Researcher: The target is a YokE-like PH domain-containing protein, and the binder is an antibody Fv, one heavy-chain and one light-chain variable domain. Residues are numbered sequentially along each chain shown, not by an antibody scheme.

Target sequence: MNPILTAAKQLLHKEEKILSTLKCSLTGYTITHKVPYPGMLLATNQRLLFFSQYKNTFIAEFDYEKILSIETKRRIFDKKIIFYYEDEYITLGYITSSNVEAFIDLLQRNSKTSTGL

Starting antibody Fv: VH: EVQLVESGGGLVQPDGSLRLSCAVSGYLSDNYVSMNWIRQTPGKGLEWVASVYKSGMKVYNPSVKGRITISRDGSKNTFYLQMNSLRAEDTAVYYCAKLDKGGGTLYFKVWGQGTLVTVSS VL: DIQLTQSPSSLSASVGDRVTITCRASKSLSYDGKNFLNWYQQKPGRAPKLLIYAASTLQSGVPSRFSGSGSGTHFTLTISSLQPEDFATYYCQQSSAMSYTFGQGTKVEIK

The predicted pose of the binder on its target:
Amino acid sequence: MNPILTAAKQLLHKEEKILSTLKCSLTGYTITHKVPYPGMLLATNQRLLFFSQYKNTFIAEFDYEKILSIETKRRIFDKKIIFYYEDEYITLGYITSSNVEAFIDLLQRNSKTSTGL
Amino acid sequence: EVQLVESGGGLVQPDGSLRLSCAVSGYLSDNYVSMNWIRQTPGKGLEWVASVYKSGMKVYNPSVKGRITISRDGSKNTFYLQMNSLRAEDTAVYYCAKLDKGGGTLYFKVWGQGTLVTVSS
Amino acid sequence: DIQLTQSPSSLSASVGDRVTITCRASKSLSYDGKNFLNWYQQKPGRAPKLLIYAASTLQSGVPSRFSGSGSGTHFTLTISSLQPEDFATYYCQQSSAMSYTFGQGTKVEIK
């Protein structure tokens, strides 16, 4: 089993399930410093988690209700997901998973940007 | 001028729970980035535990994964560290520290005085 | 994780001495011309106090006998003329990664 998935199961709440995962890098999370942090983005039925690579250097948590918009920039080998989290842009790049479109659809359904059709 | 005061430390049994509080007095300026918990032991020195950013994004040291939650009161005056399944290695002085930006970098500008957590049987 | 190693771990010095403490990082702390390395002073029973940020910028209210220098992976804190109130433990800290880390500390003792 992937070490990140094993660690994530220990962190999950009762009744929390992992719905989808995305191998990517977290970038652009602060105004003053941009460094890509390779890892895995986990969409659960309750929240969005990011686990940085290699012994899980850090874990970031995002509330779906605070995601105000989701954009994608798509190139053949360089796809990015950019979401506006309250008043800051969060960028996920270096996506190596093939399920990026399904993952985005899931984010849209679980966040304010995909509710109430 | 911002001041931080921690509370909620004390003696707790292994596998127990404890909630630490960080009361903020003063105005959080435009330079404010995140509120942080940092702990200190003689063996491991200073160790960053968790952050909650102005946006509400929460970031954790993996060493505390699944056992610790950082949060902010809706009134914005108090920050919390909920600690569950406590172990002997969690024994430390816990500081609340405000991360600021300036000069194009980040630094812990304001610290509270700390609160002692002791995990023992 | 970015590891920070300080040298020496402790030292003894007299009032008036020049003291130099080094901090070595396992990865560069420099980005876009900025150095993400800070220095703190801690006295027994007290919280750490910010001395220097961005490797060389003195925090307001900190005496000018404190100075910092360095870039990349190698940084120094210098106290030009040690005073009685400077006997403390000094820590470097990096903010280049969201997983903030500290050096192990350097204890400065009176000889």
């Amino acid at each position: 089993m992937n070490p990140i998935l094993t660690a994530a199961k220990q962190l999950l709440h009762k009744e929390e399930k992992i719905l989808s995962t995305l191998k990517c890098s977290l970038t652009g999370y602060t105004i003053t410093h941009k460094v890509p942090y390779p890892g895995m983005l986990l969409a659960t039925n309750q929240r969005l988690l990011f686990f940085s690579q290699y012994k899980n250097t850090f874990i970031a948590e995002f509330d779906y209700e605070k995601i105000l918009s989701i954009e994608t920039k798509r190139r053949i080998f360089d796809k990015k997901i950019i979401f506006y989290y309250e008043d800051e842009y969060i960028t996920l790049g270096y996506i190596t998973s093939s399920n990026v479109e399904a993952f985005i659809d899931l984010l849209q359904r679980n966040s304010k940007t995909s509710t109430g059709l | 001028e911002v001041q931080l005061v921690e509370s909620g430390g004390g003696l707790v049994q292994p596998d127990g729970s404890l909630r630490l509080s960080c009361a903020v007095s003063g105005y959080l300026s435009d330079n404010y980035v995140s509120m942080n918990w940092i702990r200190q032991t003689p063996g491991k020195g200073l160790e960053w535990v968790a952050s909650v950013y102005k946006s509400g994004m929460k970031v954790y040291n993996p060493s505390v994964k699944g056992r610790i939650t950082i949060s902010r009161d809706g009134s914005k005056n108090t920050f919390y560290l909920q600690m569950n399944s406590l172990r002997a290695e969690d024994t430390a002085v816990y500081y609340c520290a405000k991360l600021d930006k300036g000069g194009g970098t980040l630094y812990f500008k304001v610290w509270g005085q700390g609160t002692l957590v002791t995990v023992s049987s | 994780d970015i590891q920070l190693t300080q040298s020496p771990s402790s030292l003894s010095a007299s009032v008036g001495d020049r003291v130099t403490i080094t901090c070595r990082a396992s990865k560069s702390l420099s980005y876009d011309g900025k150095n993400f390395l800070n220095w703190y002073q801690q006295k027994p029973g007290r919280a750490p106090k910010l001395l220097i940020y961005a490797a060389s910028t003195l925090q307001s209210g900190v005496p000018s006998r404190f100075s910092g220098s360095g870039s990349g992976t190698h940084f120094t804190l210098t106290i030009s003329s040690l005073q009685p109130e400077d006997f403390a433990t000094y820590y470097c800290q990096q903010s280049s990664a969201m997983s903030y880390t500290f050096g192990q500390g350097t204890k400065v003792e009176i000889k």

What does the site look like?

Modeller: It is a patch of strands and their connecting loops. Target residues Val35, Tyr37, Phe58, Ile59, Ala60 and Phe62 give it a greasy, partly aromatic surface, while Glu61, Asp63, Glu86, Asp87 and Glu88 make its edge strongly acidic. In the starting design, heavy-chain loop CDR-H2 runs along target residues 58 to 62, with backbone hydrogen bonds from Lys58 to Glu61 and from Tyr60 to Ile59. Light-chain Met98, in CDR-L3, packs against target Tyr29, Tyr37 and Phe58. Take every statement about binding as a prediction: the structures and the outcomes are both computed, and nothing here is measured.

Researcher: Start in CDR-H2, with heavy-chain S55R and Y60V together. What happens?

Modeller: Ser55 only grazes the target's acidic edge, and Tyr60 pairs with target Ile59 through its backbone. With both swaps, the design is predicted to bind more weakly, so the starting design remains the working design. Arg55 does form a salt bridge with target Glu88, and Val60 keeps the backbone pairing, but heavy-chain Val59 loses its packing on Ala60. The new charge pair evidently doesn't make up for what is lost, and the contacts don't say which swap is to blame.

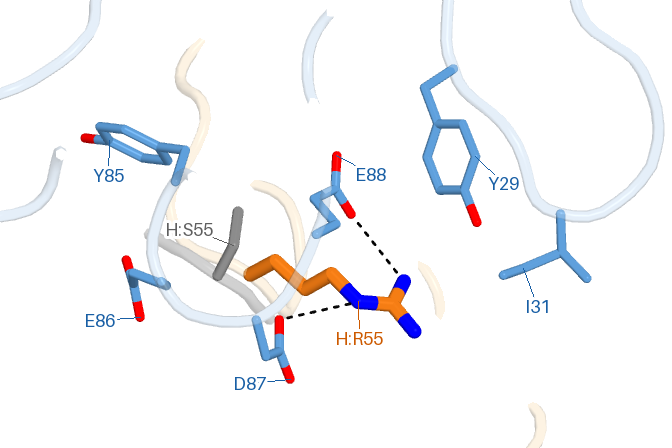
Close-up of heavy-chain S55R near target Tyr29, Glu86, Asp87 and Glu88, with the old side chain gray, the new one orange and the target's residues blue. Only one of the repeated predictions is pictured each time, with dashes for its possible hydrogen bonds; the discussion ignores those that don't recur across predictions.

Researcher: Now light-chain CDR-L3, with A97P and M98K.

Modeller: Ala97 lies loosely against target Tyr37. Met98 is a main greasy contact, packing on Tyr29, Tyr37 and Phe58, with a backbone hydrogen bond to Tyr37. The prediction barely moves, and the working design stays as it is. Pro97 now packs on target His33, Val35 and Tyr37 and takes over a backbone hydrogen bond to Tyr37, while Lys98 keeps only Phe58. A plausible reading is that the proline's new contacts offset those the methionine gives up.

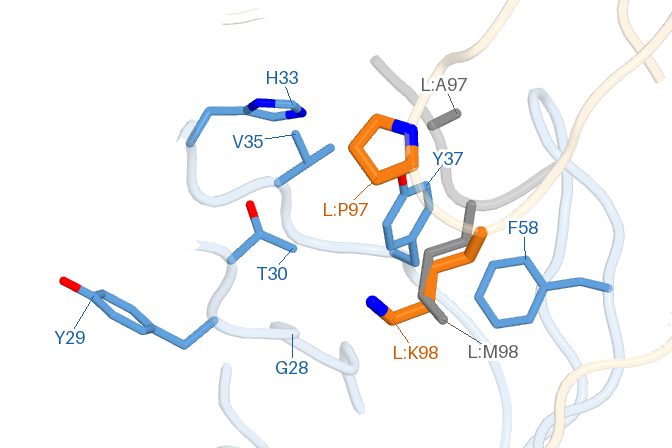
Close-up of light-chain A97P and M98K beside target His33, Val35, Tyr37 and Phe58.

Researcher: What about heavy-chain G56R in CDR-H2 with L106Y in CDR-H3?

Modeller: Neither old residue does much: Gly56 sits loosely near target Lys66 and Tyr85, and Leu106 near Thr32. This design is predicted to bind more weakly and is dropped. Arg56 packs on target Glu86, and Tyr106 makes only loose contact with Thr30, Thr32 and His33. Arg56 also brings positive charge to a spot near target Lys66, which may cost something, but the pair can't be separated.

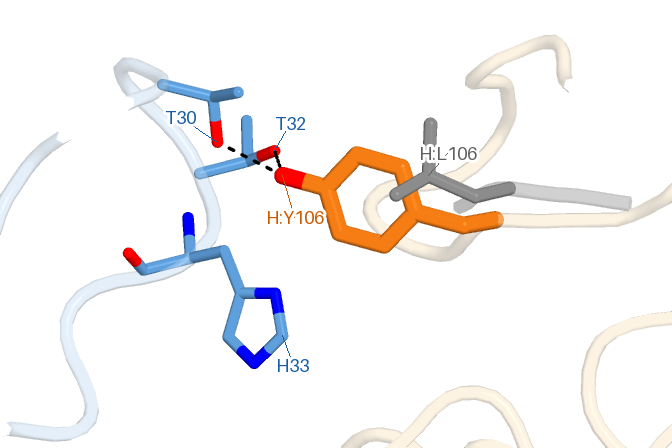
Close-up of heavy-chain L106Y near target Thr30, Thr32 and His33.

Researcher: Try position 56 again, this time heavy-chain G56N with K58R.

Modeller: Gly56 is still a loose neighbour of Lys66 and Tyr85. Lys58 packs on target Glu61 and hydrogen-bonds with it, backbone to backbone. Predicted binding comes out about level, so nothing is carried forward. Asn56 packs on Lys66, and Arg58 keeps the old contacts while adding salt bridges with Glu61 and Asp63. Those salt bridges look attractive, yet they bring no predicted gain; perhaps lysine's positive charge already suits this acidic stretch.

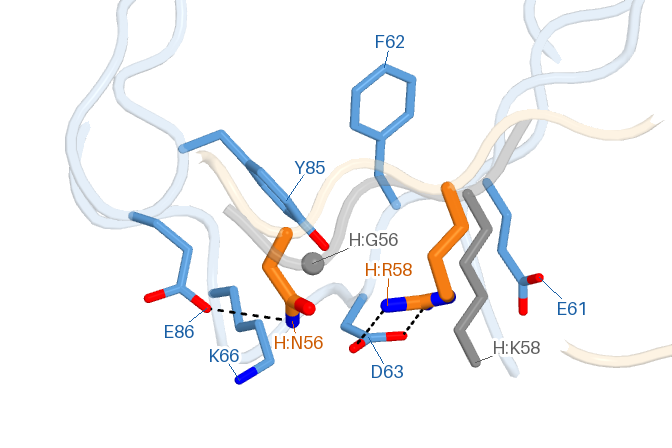
Close-up of heavy-chain G56N and K58R near target Glu61, Asp63 and Lys66.

Researcher: Next, a single swap in the middle of CDR-H2: heavy-chain V59W.

Modeller: Val59 packs on target Phe58 and Ala60, between the two backbone-paired residues. Here the prediction falls sharply: the design is expected to bind far more weakly, and Val59 stays. Trp59 reaches target Leu26, Tyr37, Ile59 and Ala60, but the whole pose shifts, and both heavy-chain Pro62 and light-chain Met98 lose their packing on Phe58. The likely reason is size, with the large ring displacing neighbours that a small valine accommodates.

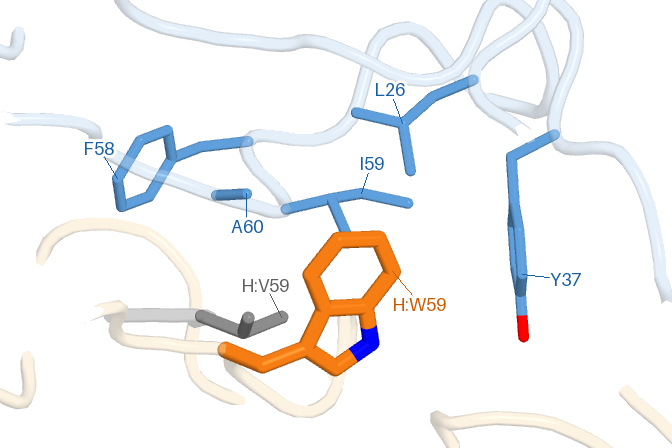
Close-up of heavy-chain V59W against target Leu26, Tyr37, Phe58, Ile59 and Ala60.

Researcher: One swap on each chain now: heavy-chain K54R and light-chain S99N.

Modeller: Lys54 has no steady contact with the target, and Ser99 only brushes Thr57 and Phe58. Together the swaps are predicted to bind more tightly, and both enter the working design. Asn99 packs on target Asn56 and Thr57, and its side chain hydrogen-bonds to the backbone of Thr57. Arg54 merely comes near Asp87 and Glu88. The polar asparagine offers the clearer explanation, though the swaps aren't tested apart.

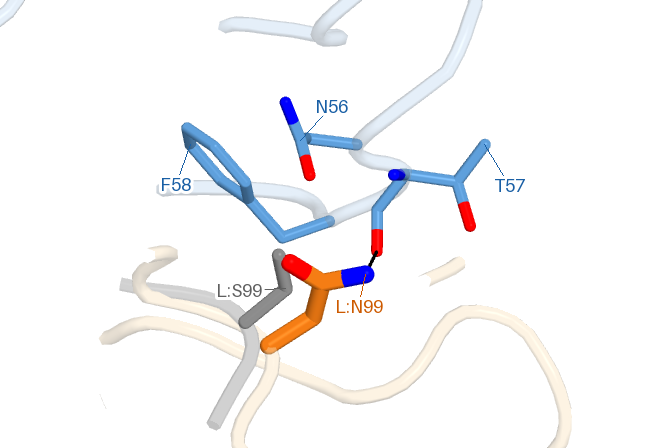
Close-up of light-chain S99N beside target Asn56, Thr57 and Phe58.

Researcher: From that design, take heavy-chain S55N and light-chain N99A.

Modeller: In the working design Ser55 now packs on target Glu88, and Asn99 holds the contacts just described. The two designs are predicted to bind about equally well, so Ser55 and Asn99 remain. Asn55 packs on Tyr85 and hydrogen-bonds to Glu88, whereas Ala99 is left with a loose touch on Thr57. One polar contact may be standing in for another, which means Asn99 isn't shown to be indispensable.

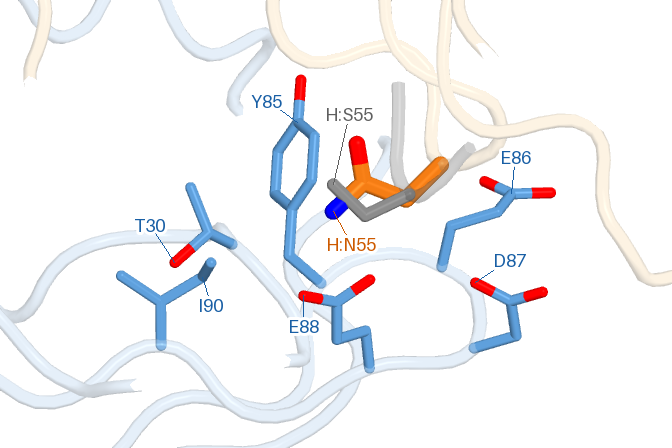
Close-up of heavy-chain S55N near target Tyr85, Glu86, Asp87 and Glu88.

Researcher: Then heavy-chain G104E in CDR-H3 with light-chain Y31R in CDR-L1?

Modeller: Gly104 has no steady contact, while Tyr31 packs on target His33 and Val35. The pair is predicted to bind more weakly and goes no further. Glu104 still finds no partner, and Arg31 keeps Val35 but loses His33. Trading an aromatic ring for a charged chain beside a greasy valine probably hurts, although Glu104 may contribute too.

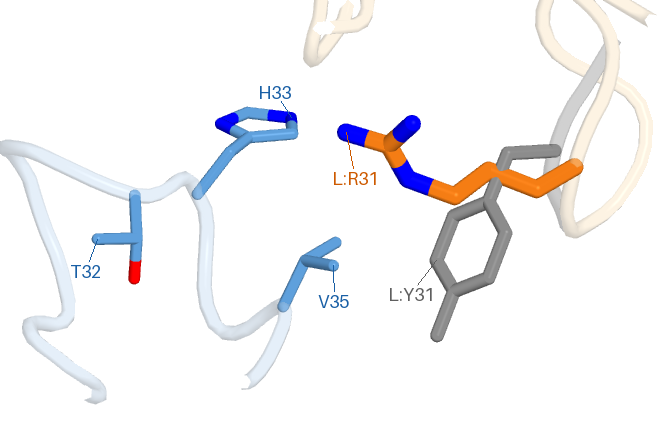
Close-up of light-chain Y31R near target Thr32, His33 and Val35.

Researcher: Back to position 55, with heavy-chain S55G and light-chain F36L.

Modeller: Ser55 packs on target Glu88, and Phe36, in CDR-L1, packs on His33. Predicted binding tightens, and both swaps join the working design. Gly55 makes a backbone hydrogen bond to target Tyr29, and Leu36 still packs on His33. Elsewhere, heavy-chain Tyr53 moves from Thr30 to Tyr29, Lys58 forms a salt bridge with Asp63, and Arg72 forms one with Glu86. These opposite-charge pairs fit the acidic edge, but the gain can't be assigned to either swap.

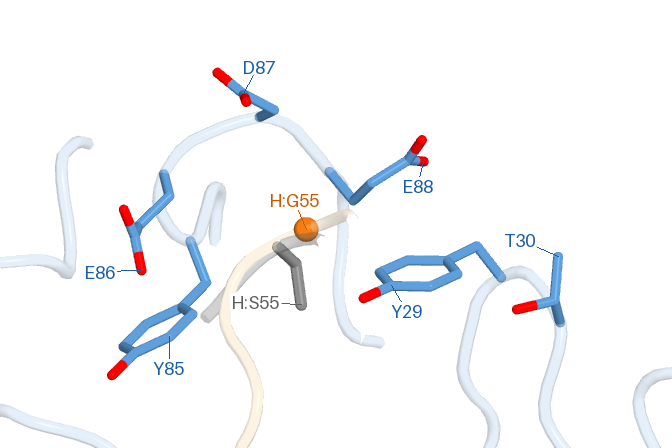
Close-up of heavy-chain S55G near target Tyr29, Glu86, Asp87 and Glu88.

Researcher: A single swap again, light-chain A97G.

Modeller: Ala97 makes only loose contact with target Tyr37. On its own, this swap is predicted to bind more tightly, so Gly97 is carried forward. Gly97 stays just as loosely placed, near Tyr37 and Asn56. The contacts don't explain the gain.

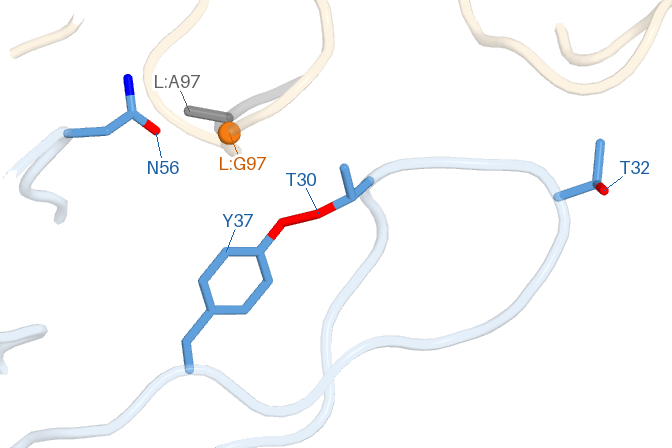
Close-up of light-chain A97G near target Tyr37 and Asn56.

Researcher: Do two tyrosines help in the same loop, light-chain S95Y and S96Y?

Modeller: Ser95 has no steady contact, and Ser96 sits loosely by target Thr30 and Tyr37. No real change is predicted, and the serines stay. Tyr95 still touches nothing steadily. Tyr96 makes a hydrogen bond to Tyr37, but through its backbone, so the added rings seem to find little to pack on.

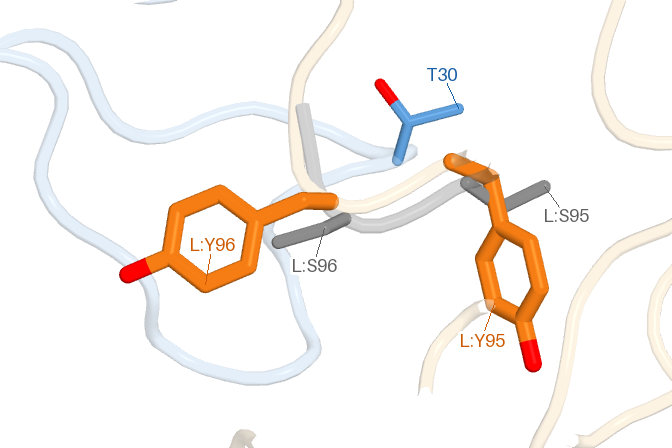
Close-up of light-chain S95Y and S96Y near target Thr30.

Researcher: In CDR-H2, how about heavy-chain Y53V with M57G?

Modeller: Tyr53 packs on target Tyr29, and Met57 on Phe62. Without them, the design is predicted to bind more weakly, so both stay. Val53 packs on Thr30 instead, and Gly57 only skims Glu61 and Tyr85. Less greasy and aromatic surface against two aromatic target residues is the likely cause, with the shares unknown.

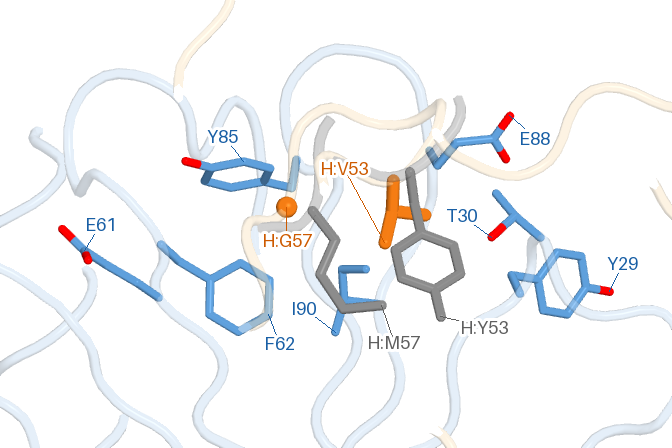
Close-up of heavy-chain Y53V and M57G near target Tyr29, Thr30, Glu61 and Phe62.

Researcher: And light-chain L29V with S96Y?

Modeller: Leu29 has no steady contact, and Ser96 is as loosely placed as before. Again the prediction is about even with the working design, which is kept. Val29 also makes no steady contact, and Tyr96 repeats its backbone hydrogen bond to target Tyr37. Neither side chain gains a firm hold, which fits the flat result.

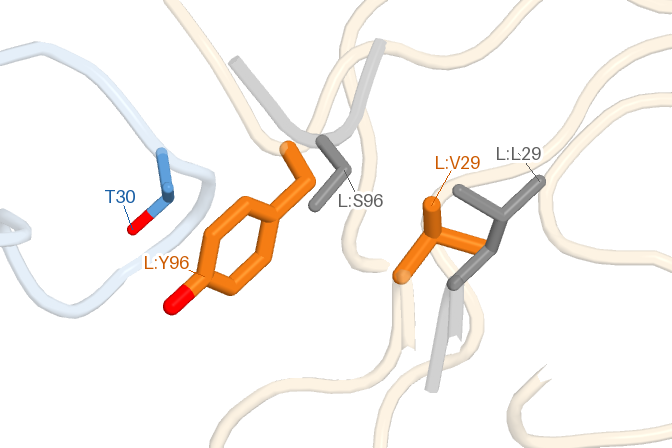
Close-up of light-chain L29V and S96Y near target Thr30.

Researcher: Last pair: heavy-chain Y60L and light-chain G97S.

Modeller: Tyr60 pairs with target Ile59 through its backbone, and Gly97 rests loosely near Tyr37 and Asn56. This design, too, is predicted to bind more weakly, and the working design stands. Leu60 keeps the backbone pairing, but Ser97 has no steady contact, and light-chain Asp1 and Asn99 lose contacts with Thr57 and Asn56. Those losses may explain the drop, without showing which swap causes it.

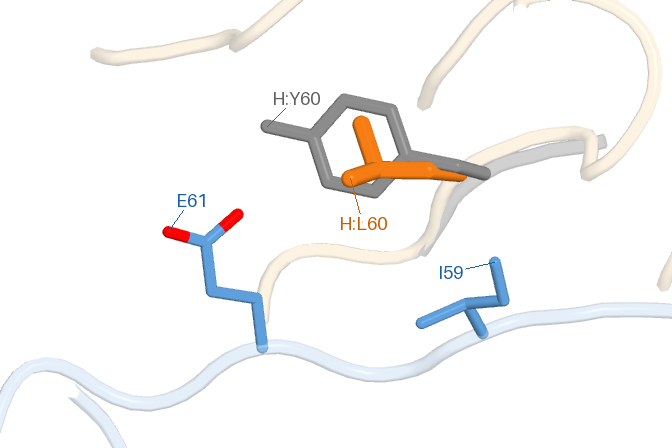
Close-up of heavy-chain Y60L near target Ile59 and Glu61.

Researcher: So which design finishes best?

Modeller: The one carrying heavy-chain K54R and S55G and light-chain F36L, A97G and S99N. It is predicted to bind far more tightly than the starting design.

Final design: VH: EVQLVESGGGLVQPDGSLRLSCAVSGYLSDNYVSMNWIRQTPGKGLEWVASVYRGGMKVYNPSVKGRITISRDGSKNTFYLQMNSLRAEDTAVYYCAKLDKGGGTLYFKVWGQGTLVTVSS VL: DIQLTQSPSSLSASVGDRVTITCRASKSLSYDGKNLLNWYQQKPGRAPKLLIYAASTLQSGVPSRFSGSGSGTHFTLTISSLQPEDFATYYCQQSSGMNYTFGQGTKVEIK

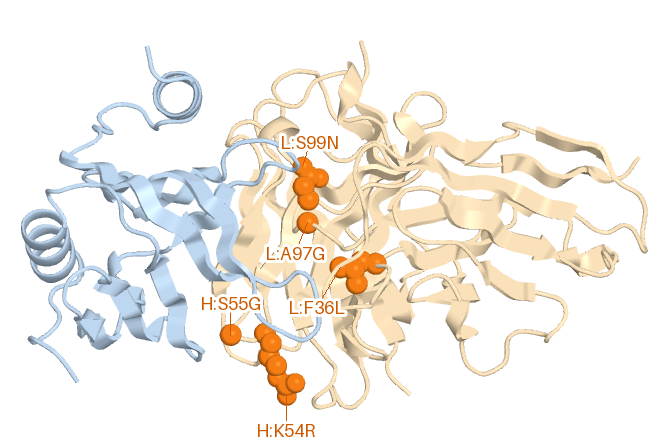
The whole final complex, with the target pale blue, the binder pale orange and the side chains that differ from the start shown as orange spheres.

Researcher: What does this target want from a binder?

Modeller: The predictions favor a CDR-H2 that lies along target residues 58 to 62, with heavy-chain Lys58 and Tyr60 pairing through their backbones. Between them, position 59 needs a small greasy side chain; tryptophan there is the clearest thing to avoid, since it was tested alone. Tyr53 and Met57 appear to supply useful aromatic and greasy packing, though they were only replaced together. Both replacements of Tyr60 came out weaker, but each time with a partner swap.

Positive charge suits the acidic edge when well placed, as with Lys58, Arg72 and Lys76 on the heavy chain. Adding more is no sure gain: arginine at 55 or 56 came in weaker pairs, and arginine at 58 in a neutral one. Glycine at 55 belongs to a pair that helped.

On the light chain, glycine at 97 beats alanine in a clean test. Asparagine at 99 reaches target Asn56 and Thr57, but its value isn't isolated. Tyr31 is best left aromatic, with the same caution. Met98 packs on Tyr37 and Phe58, though lysine there was tolerated alongside Pro97. Extra tyrosine at 96 brought nothing in either pairing. Above all, a new contact is not by itself a predicted gain.